# Binding a helical face of a phage CII family protein

The target, a phage regulatory CII family protein from Acidovorax, presents a largely greasy helical surface bordered by charged side chains and a loop. A binder has to cover the hydrocarbon while accommodating the polar groups around it. The starting design is a three-helix minibinder of 66 residues. All structures and outcomes described here are computed, and none is measured.

Target sequence: MDVLDSVRRAVRHYPGGVEAVAARLGKSPSTLEKELRAAPQYKLGAVDAAEIAAMCVELGSDHGVEYPTRVAEAVGGMLVLLPRGNADGDAVTGQALAQLMREFADLVTAATSADADGQISKNEIDDVRAKWAALVADGQGLMRHLDAKHQRTMERWNAPAAGKGGAA

Starting binder: SLAEEVQELSEEIAENMGDDEDETREFFEFVINWPEKVREIGLEEALRELIEFLEEMLEKAKEKNQ

This is the structural model for those sequences.
Amino acid sequence: MDVLDSVRRAVRHYPGGVEAVAARLGKSPSTLEKELRAAPQYKLGAVDAAEIAAMCVELGSDHGVEYPTRVAEAVGGMLVLLPRGNADGDAVTGQALAQLMREFADLVTAATSADADGQISKNEIDDVRAKWAALVADGQGLMRHLDAKHQRTMERWNAPAAGKGGAA
Amino acid sequence: SLAEEVQELSEEIAENMGDDEDETREFFEFVINWPEKVREIGLEEALRELIEFLEEMLEKAKEKNQ
């Protein structure tokens, strides 16, 4: 999938289309259209492409993540959207590592099934990507929890007489 | 299958291991690098390496419980 085509789809599905997006970017609609179709001497800037993706994601458009996904794939990566629920400091259960292992095992099963005939469907690759994203998000949450626990331990060791009695 | 062995090892490790910071970092680093491993040596060999890694984790977990 062409990277520029992904941005064109994002603009097309944005409420108000090219006119609304151009207004948000501070450009004429004619200029933006030329940039989106790669007319001679017109190039869509990376900043504008990122702003378009952000605008679409803000509205909940499925097309908002297409461009950043293509960029990540071009460098051998994948897009992982960060969790938006509770604060990162929420408690992780004492079985959080076991949960990560189960999630990774599920990813392994999905990848093995998708590879079974040497071809991978769009649904199969989307499923594998979703499992990867969940695994990475949960792993980052667990690492932040463990880092916070370690930090509290170090603070106790390094400040035995300096407890200030907090404002509580 | 190799995928089933991964599932079985993961469950056994869960029975023997808590939230150990160093083991969690080591596991997550392995996970992050695993897609590149699949690209380099193929899925089957990457699964065999994963199984070896999990077996080592299990041995460490059992040693800590003794």

Each candidate is built from, and compared with, the best design so far, called the template. Mutations are always in the binder.

## Helix 2 and the loop before it

The first candidate combines T24F and L50I. Binder T24 touches target L142 and L146, while L50, on helix 3, rests against target F104. The pair is predicted to be neutral and is not kept. The new ring also reaches target L97, L100, G139 and M143, but binder F27 loses target L97, and binder E11 loses its salt bridge to target R102. Gains and losses may cancel.

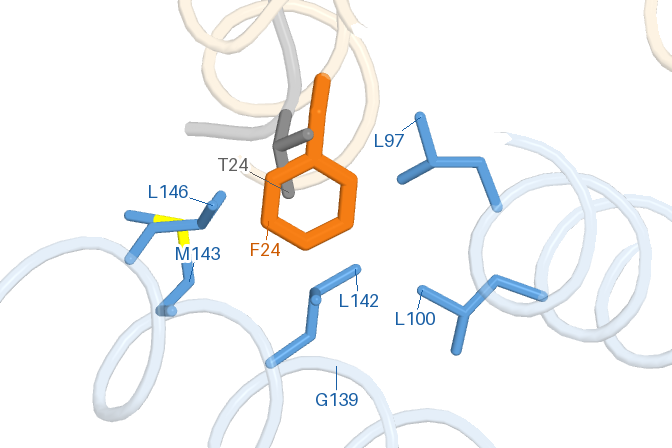
T24F among target L97, L100, L142, M143 and L146, with the old side chain gray, the new one orange and target residues blue. Dashes in these pictures mark polar contacts in a single prediction; the text counts only contacts that most of the models share.

Next come R25A and F27M. R25 lies against target M143, and F27 sits among target L97, L100, M101 and F104. Computed binding goes down, and the candidate has no reliable placement on the target. Losing a rigid ring from this hydrophobic cluster is a plausible cause, though the shortened arginine may contribute.

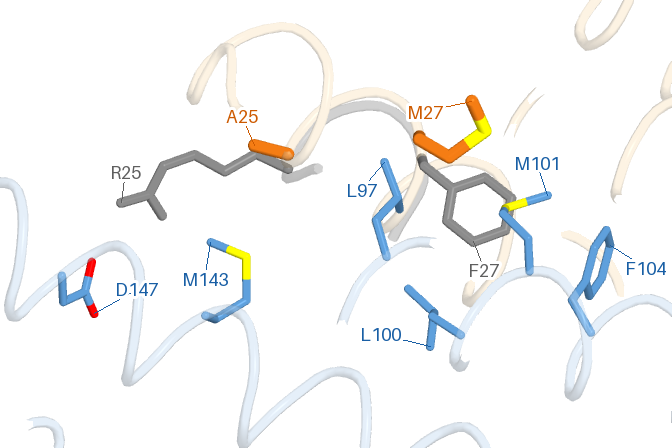
F27M and R25A with target L97, L100, M101, F104, M143 and D147.

D19L replaces a loop aspartate that touches target G94. It is predicted to diminish binding, and the modelled complex becomes uncertain. Leucine cannot accept hydrogen bonds through its side chain, which may matter beside the backbone of a target loop.

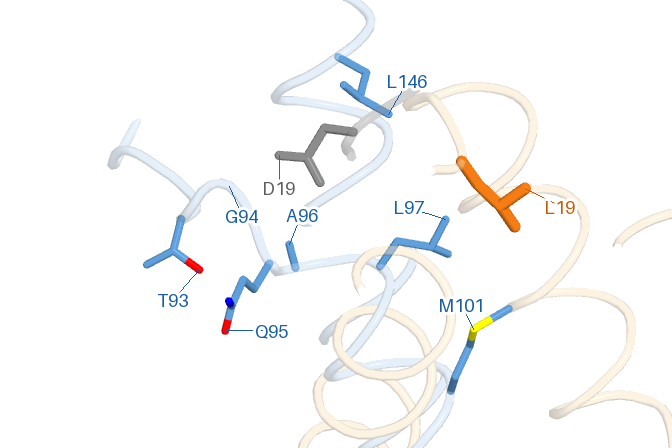
D19L, laid onto the earlier design's pose, near target G94, Q95, A96 and L97.

E21D shortens an acid at the start of helix 2 that contacts target L146. The candidate scores above the template and replaces it. D21 keeps L146 and forms a salt bridge with target K149, probably because the shorter side chain positions its charge better. Binder V6, R25 and I32 gain contacts with target V108, L146 and V136 respectively, while the bridge from binder E11 to target R102 disappears.

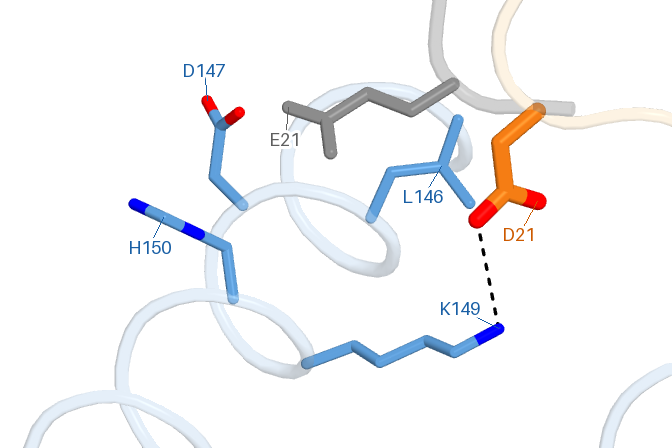
E21D beside target L146, D147, K149 and H150.

## The rim of the interface

A3D and R25G are tried together. In the new template, A3 touches target T112, while R25 lies along target M143 and L146 and pairs with D147. Computed binding drops sharply, leaving no dependable pose. Glycine removes that ion pair and tends to loosen a helix, but the new acid could share the blame.

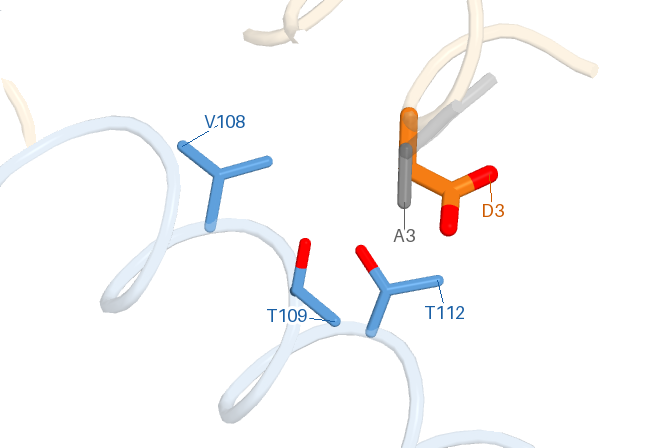
A3D near target V108, T109 and T112.

Another candidate joins D19N to L47E. D19 now contacts target G94, Q95 and A96 and hydrogen-bonds to the backbone of A96 and L97; L47 only grazes target V108 and T112. The pair is predicted to be strongly deleterious, and the binder's position is unresolved. Asparagine may hold backbone NH groups less firmly than aspartate, and glutamate brings charge to a probably sheltered position.

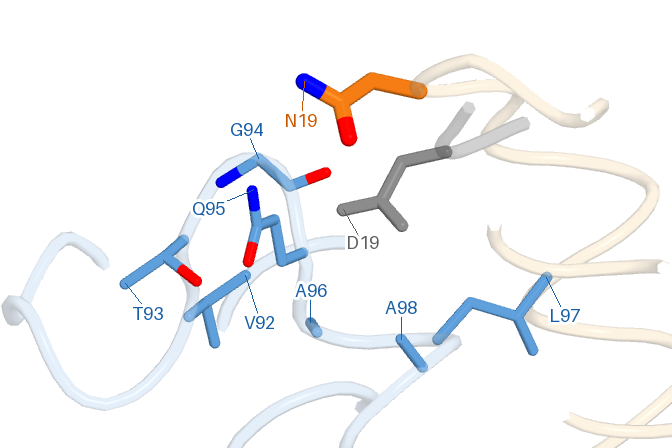
D19N against the target stretch from V92 to A98.

V6M and D21M put methionines at opposite ends of the site. V6 meets target A105 and V108, and D21 holds the bridge to target K149. This candidate is far inferior by the score and yields no trustworthy complex. Methionine cannot pair with lysine, and at position 6 its extra length may crowd the interface.

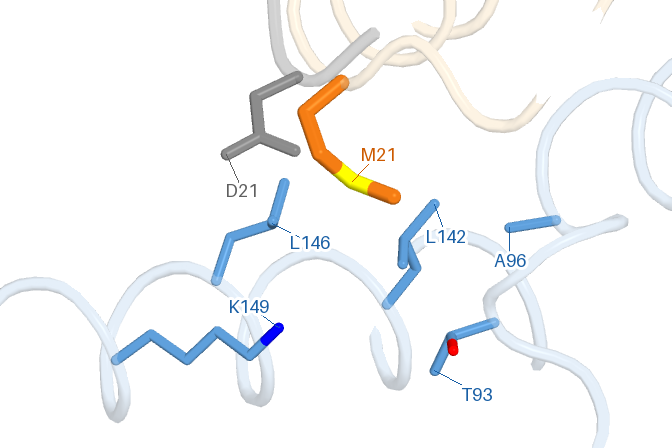
D21M with target T93, A96, L142, L146 and K149.

Q7A is paired with L47F. Q7 leans on target A105 and hydrogen-bonds to its backbone and to D106 and T109, whereas L47 is at the fringe of the contact. Computed binding falls steeply, with no clear docking arrangement. Alanine gives up those hydrogen bonds, and phenylalanine may be too bulky for position 47; the effects cannot be separated.

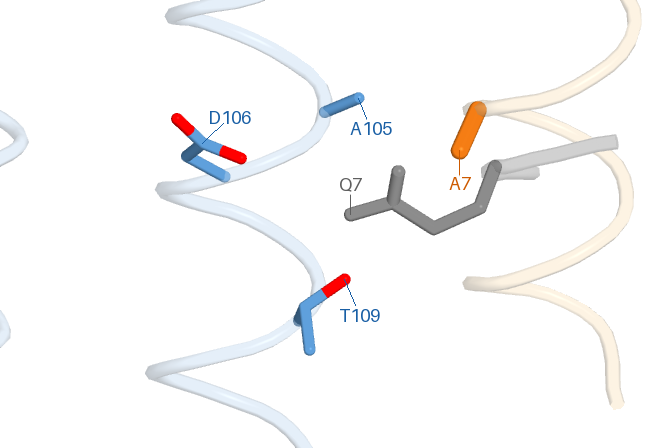
Q7A facing target A105, D106 and T109.

D21E restores the original glutamate, this time alongside T24V. D21 contacts target L146 and K149, and T24 touches target L97, L142 and L146. The result scores far below the template. Valine keeps the threonine's partners, but E21 loses the salt bridge and lies close to the like-charged target D147. Binder I32 also loses target V136. Misplaced charge fits the earlier result at position 21, although valine may add to the decline.

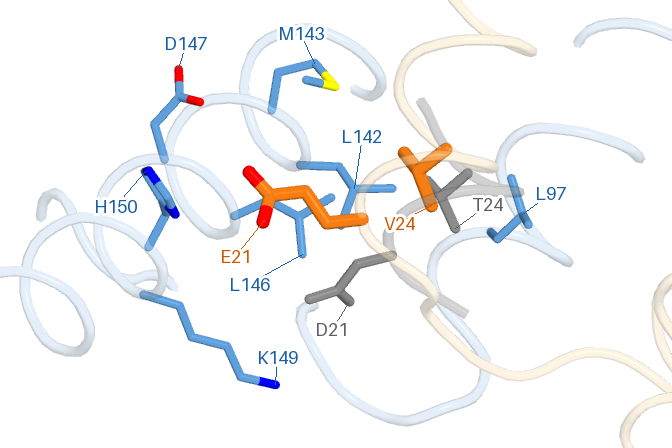
T24V and D21E with target L97, L142, L146, D147 and K149.

## The hydrophobic middle and its borders

V31F and I32G alter neighbors on helix 2. V31 nestles among target F104, W132 and L135, and I32 touches target V136. The combination is predicted to diminish binding greatly, and no convincing pose emerges. A phenyl ring may overfill the valine's space, while glycine strips away a contact and may weaken the helix.

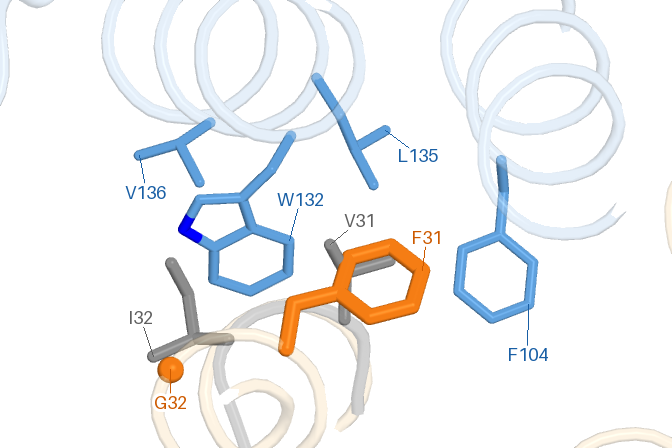
V31F and I32G with target F104, W132, L135 and V136.

D19M comes with L43A. D19 is the aspartate bonded to the backbone of target A96 and L97, and L43 rests against target D115. This pair is predicted to be highly deleterious, with the binding geometry left in doubt. Like leucine and asparagine, methionine lacks the carboxylate that seems useful at position 19, though trimming L43 could also be costly.

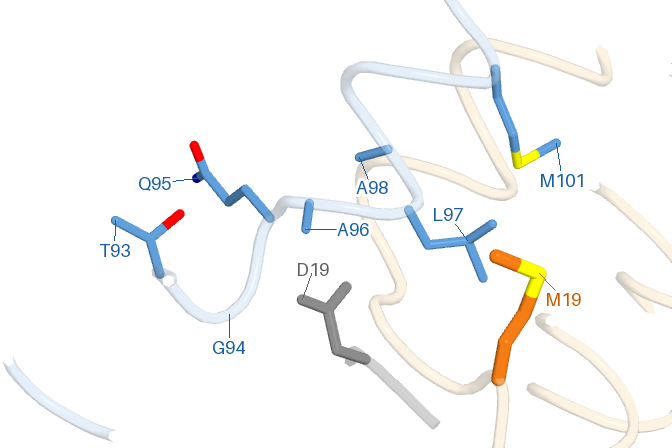
D19M, laid onto the earlier design's pose, beside target T93 through A98 and M101.

The next mutations are Q7R and L50Q. Q7 hydrogen-bonds with target A105, D106 and T109, and L50 touches target F104. Computed binding goes up, and this candidate becomes the template. R7 retains the bonds to A105 and T109 and makes a salt bridge with D106, while Q50 stays against F104. Binder F30 gains target F104, and binder M17 gains target A98 and G94, the latter lost by D19. The charge pair is an appealing explanation, but neither mutation is tested alone.

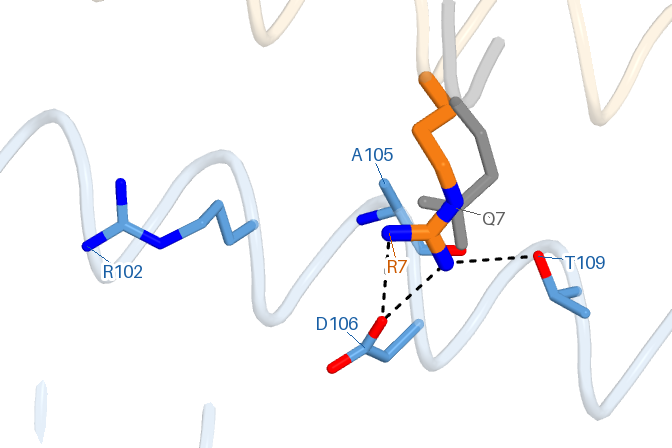
Q7R with target R102, A105, D106 and T109.

M17Q changes a loop methionine that lies against target G94 and A98. Alone, it is predicted to diminish binding severely, and the binder has no settled position. Glutamine is similar in length, so the likely problem is a polar amide where the target favors a greasy side chain.

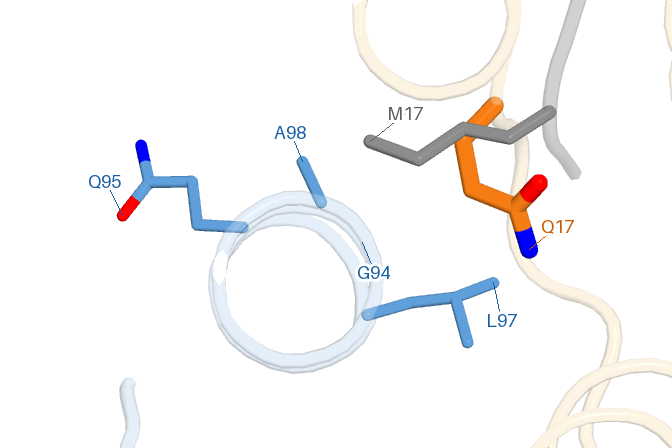
M17Q near target G94, Q95, L97 and A98.

F28W is combined with L47I. F28 covers target V136, G139, Q140 and M143, and L47 now contacts target V108. The candidate is superior by the score and is adopted as the template. W28 trades Q140 for L135, I47 keeps V108, and binder L43 gains target A111. Binder A3 and M17 lose target T112 and G94 respectively, and R7 loses its bond to the A105 backbone. Target G139, having no side chain, may leave room for the larger ring, though isoleucine may share the credit.

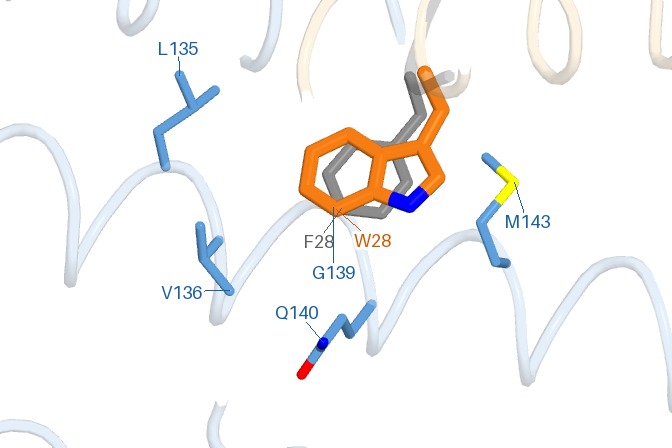
F28W over target L135, V136, G139, Q140 and M143.

A14L and V31G enlarge one side chain and remove another. A14 faces target A98, and V31 sits among target F104, W132 and L135. Computed binding goes far down, without a credible pose. Leucine may not fit opposite A98, and glycine probably leaves a cavity. Together with V31F, this hints at a narrow size preference at position 31, although both candidates carry a second mutation.

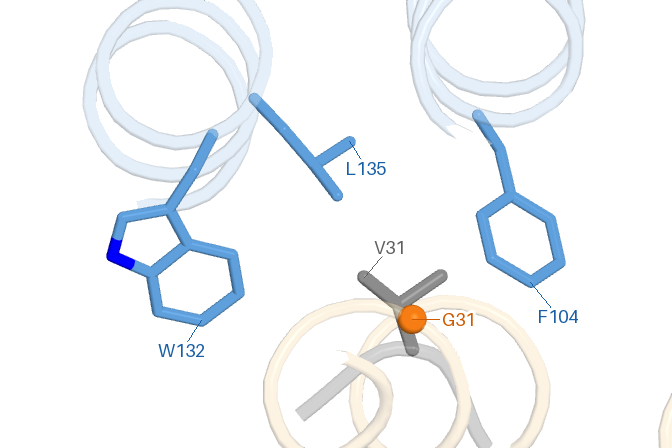
V31G with target F104, W132 and L135.

## The two ends of helix 2

T24I is tried with E36Q. T24 touches target L97, L142 and L146, while E36 has no lasting contact with the target. The candidate scores level with the template, which stays in place. I24 meets the same residues and Q36 remains unengaged, suggesting that added hydrocarbon at position 24 offers little.

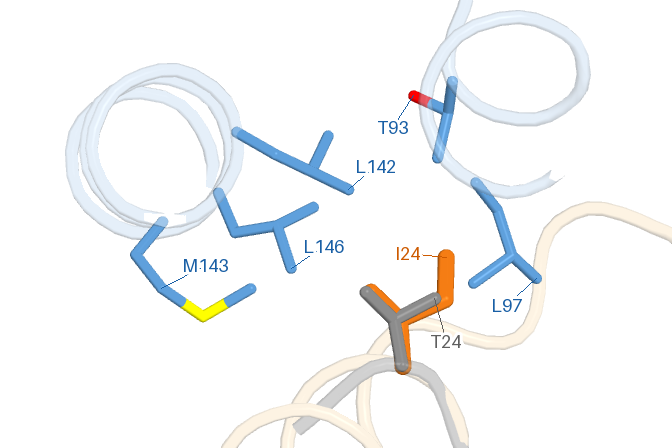
T24I with target L97, L142, M143 and L146.

N33G and W34F change adjacent positions. N33 makes no persistent target contact, and W34 spans target F104, L107 and V108. The pair is predicted to be neutral and is not carried forward. F34 keeps only F104, and binder F30, V31 and M57 lose target F104, W132 and M101 respectively. Binder V6 gains target F104 and V108, and A3 also reaches V108, so helix 1 may compensate.

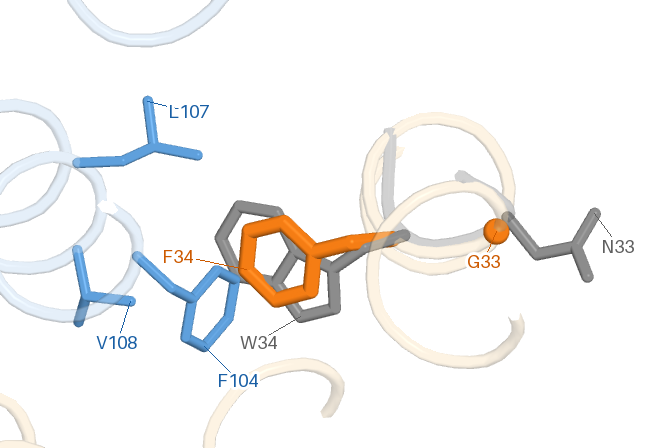
W34F and N33G with target F104, L107 and V108.

## The resulting design and the target's preferences

The best design carries Q7R, E21D, F28W, L47I and L50Q. It scores far above the starting binder, and its interface is predicted with confidence.

Final binder: SLAEEVRELSEEIAENMGDDDDETREFWEFVINWPEKVREIGLEEAIREQIEFLEEMLEKAKEKNQ

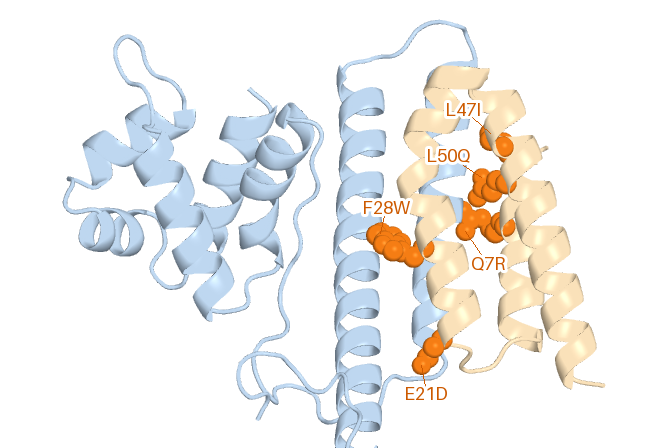
The final complex, with the target pale blue, the binder pale orange and side chains that differ from the start as orange spheres.

The predictions favor a hydrophobic center built on binder helix 2: an aromatic F27 against target L97, L100, M101 and F104, a broad ring at 28 over target G139, and a compact V31 beside target W132 and L135. Greasy M17 belongs near target L97 and A98, and a small A14 appears to suit the space opposite A98. Position 47 accommodates leucine or isoleucine near target V108.

At the rim, they favor complementary charges: binder R7 with target D106, R25 with target D147, and the short acid D21 with target K149. D19 is also worth keeping, since every candidate replacing it scores lower, even though it is not among the final design's main contacts.

There seems to be more freedom at binder positions 24, 34 and 50, although extra contacts at 24 bring no computed gain. The changes to avoid are a polar residue at 17, loss of the acid at 19 and a longer acid at 21. On the less certain evidence of paired mutations, the predictions also disfavor glycine at contacting positions of helix 2, bulky rings at 31 or 47, and cutting back the polar side chains at 7 and 25.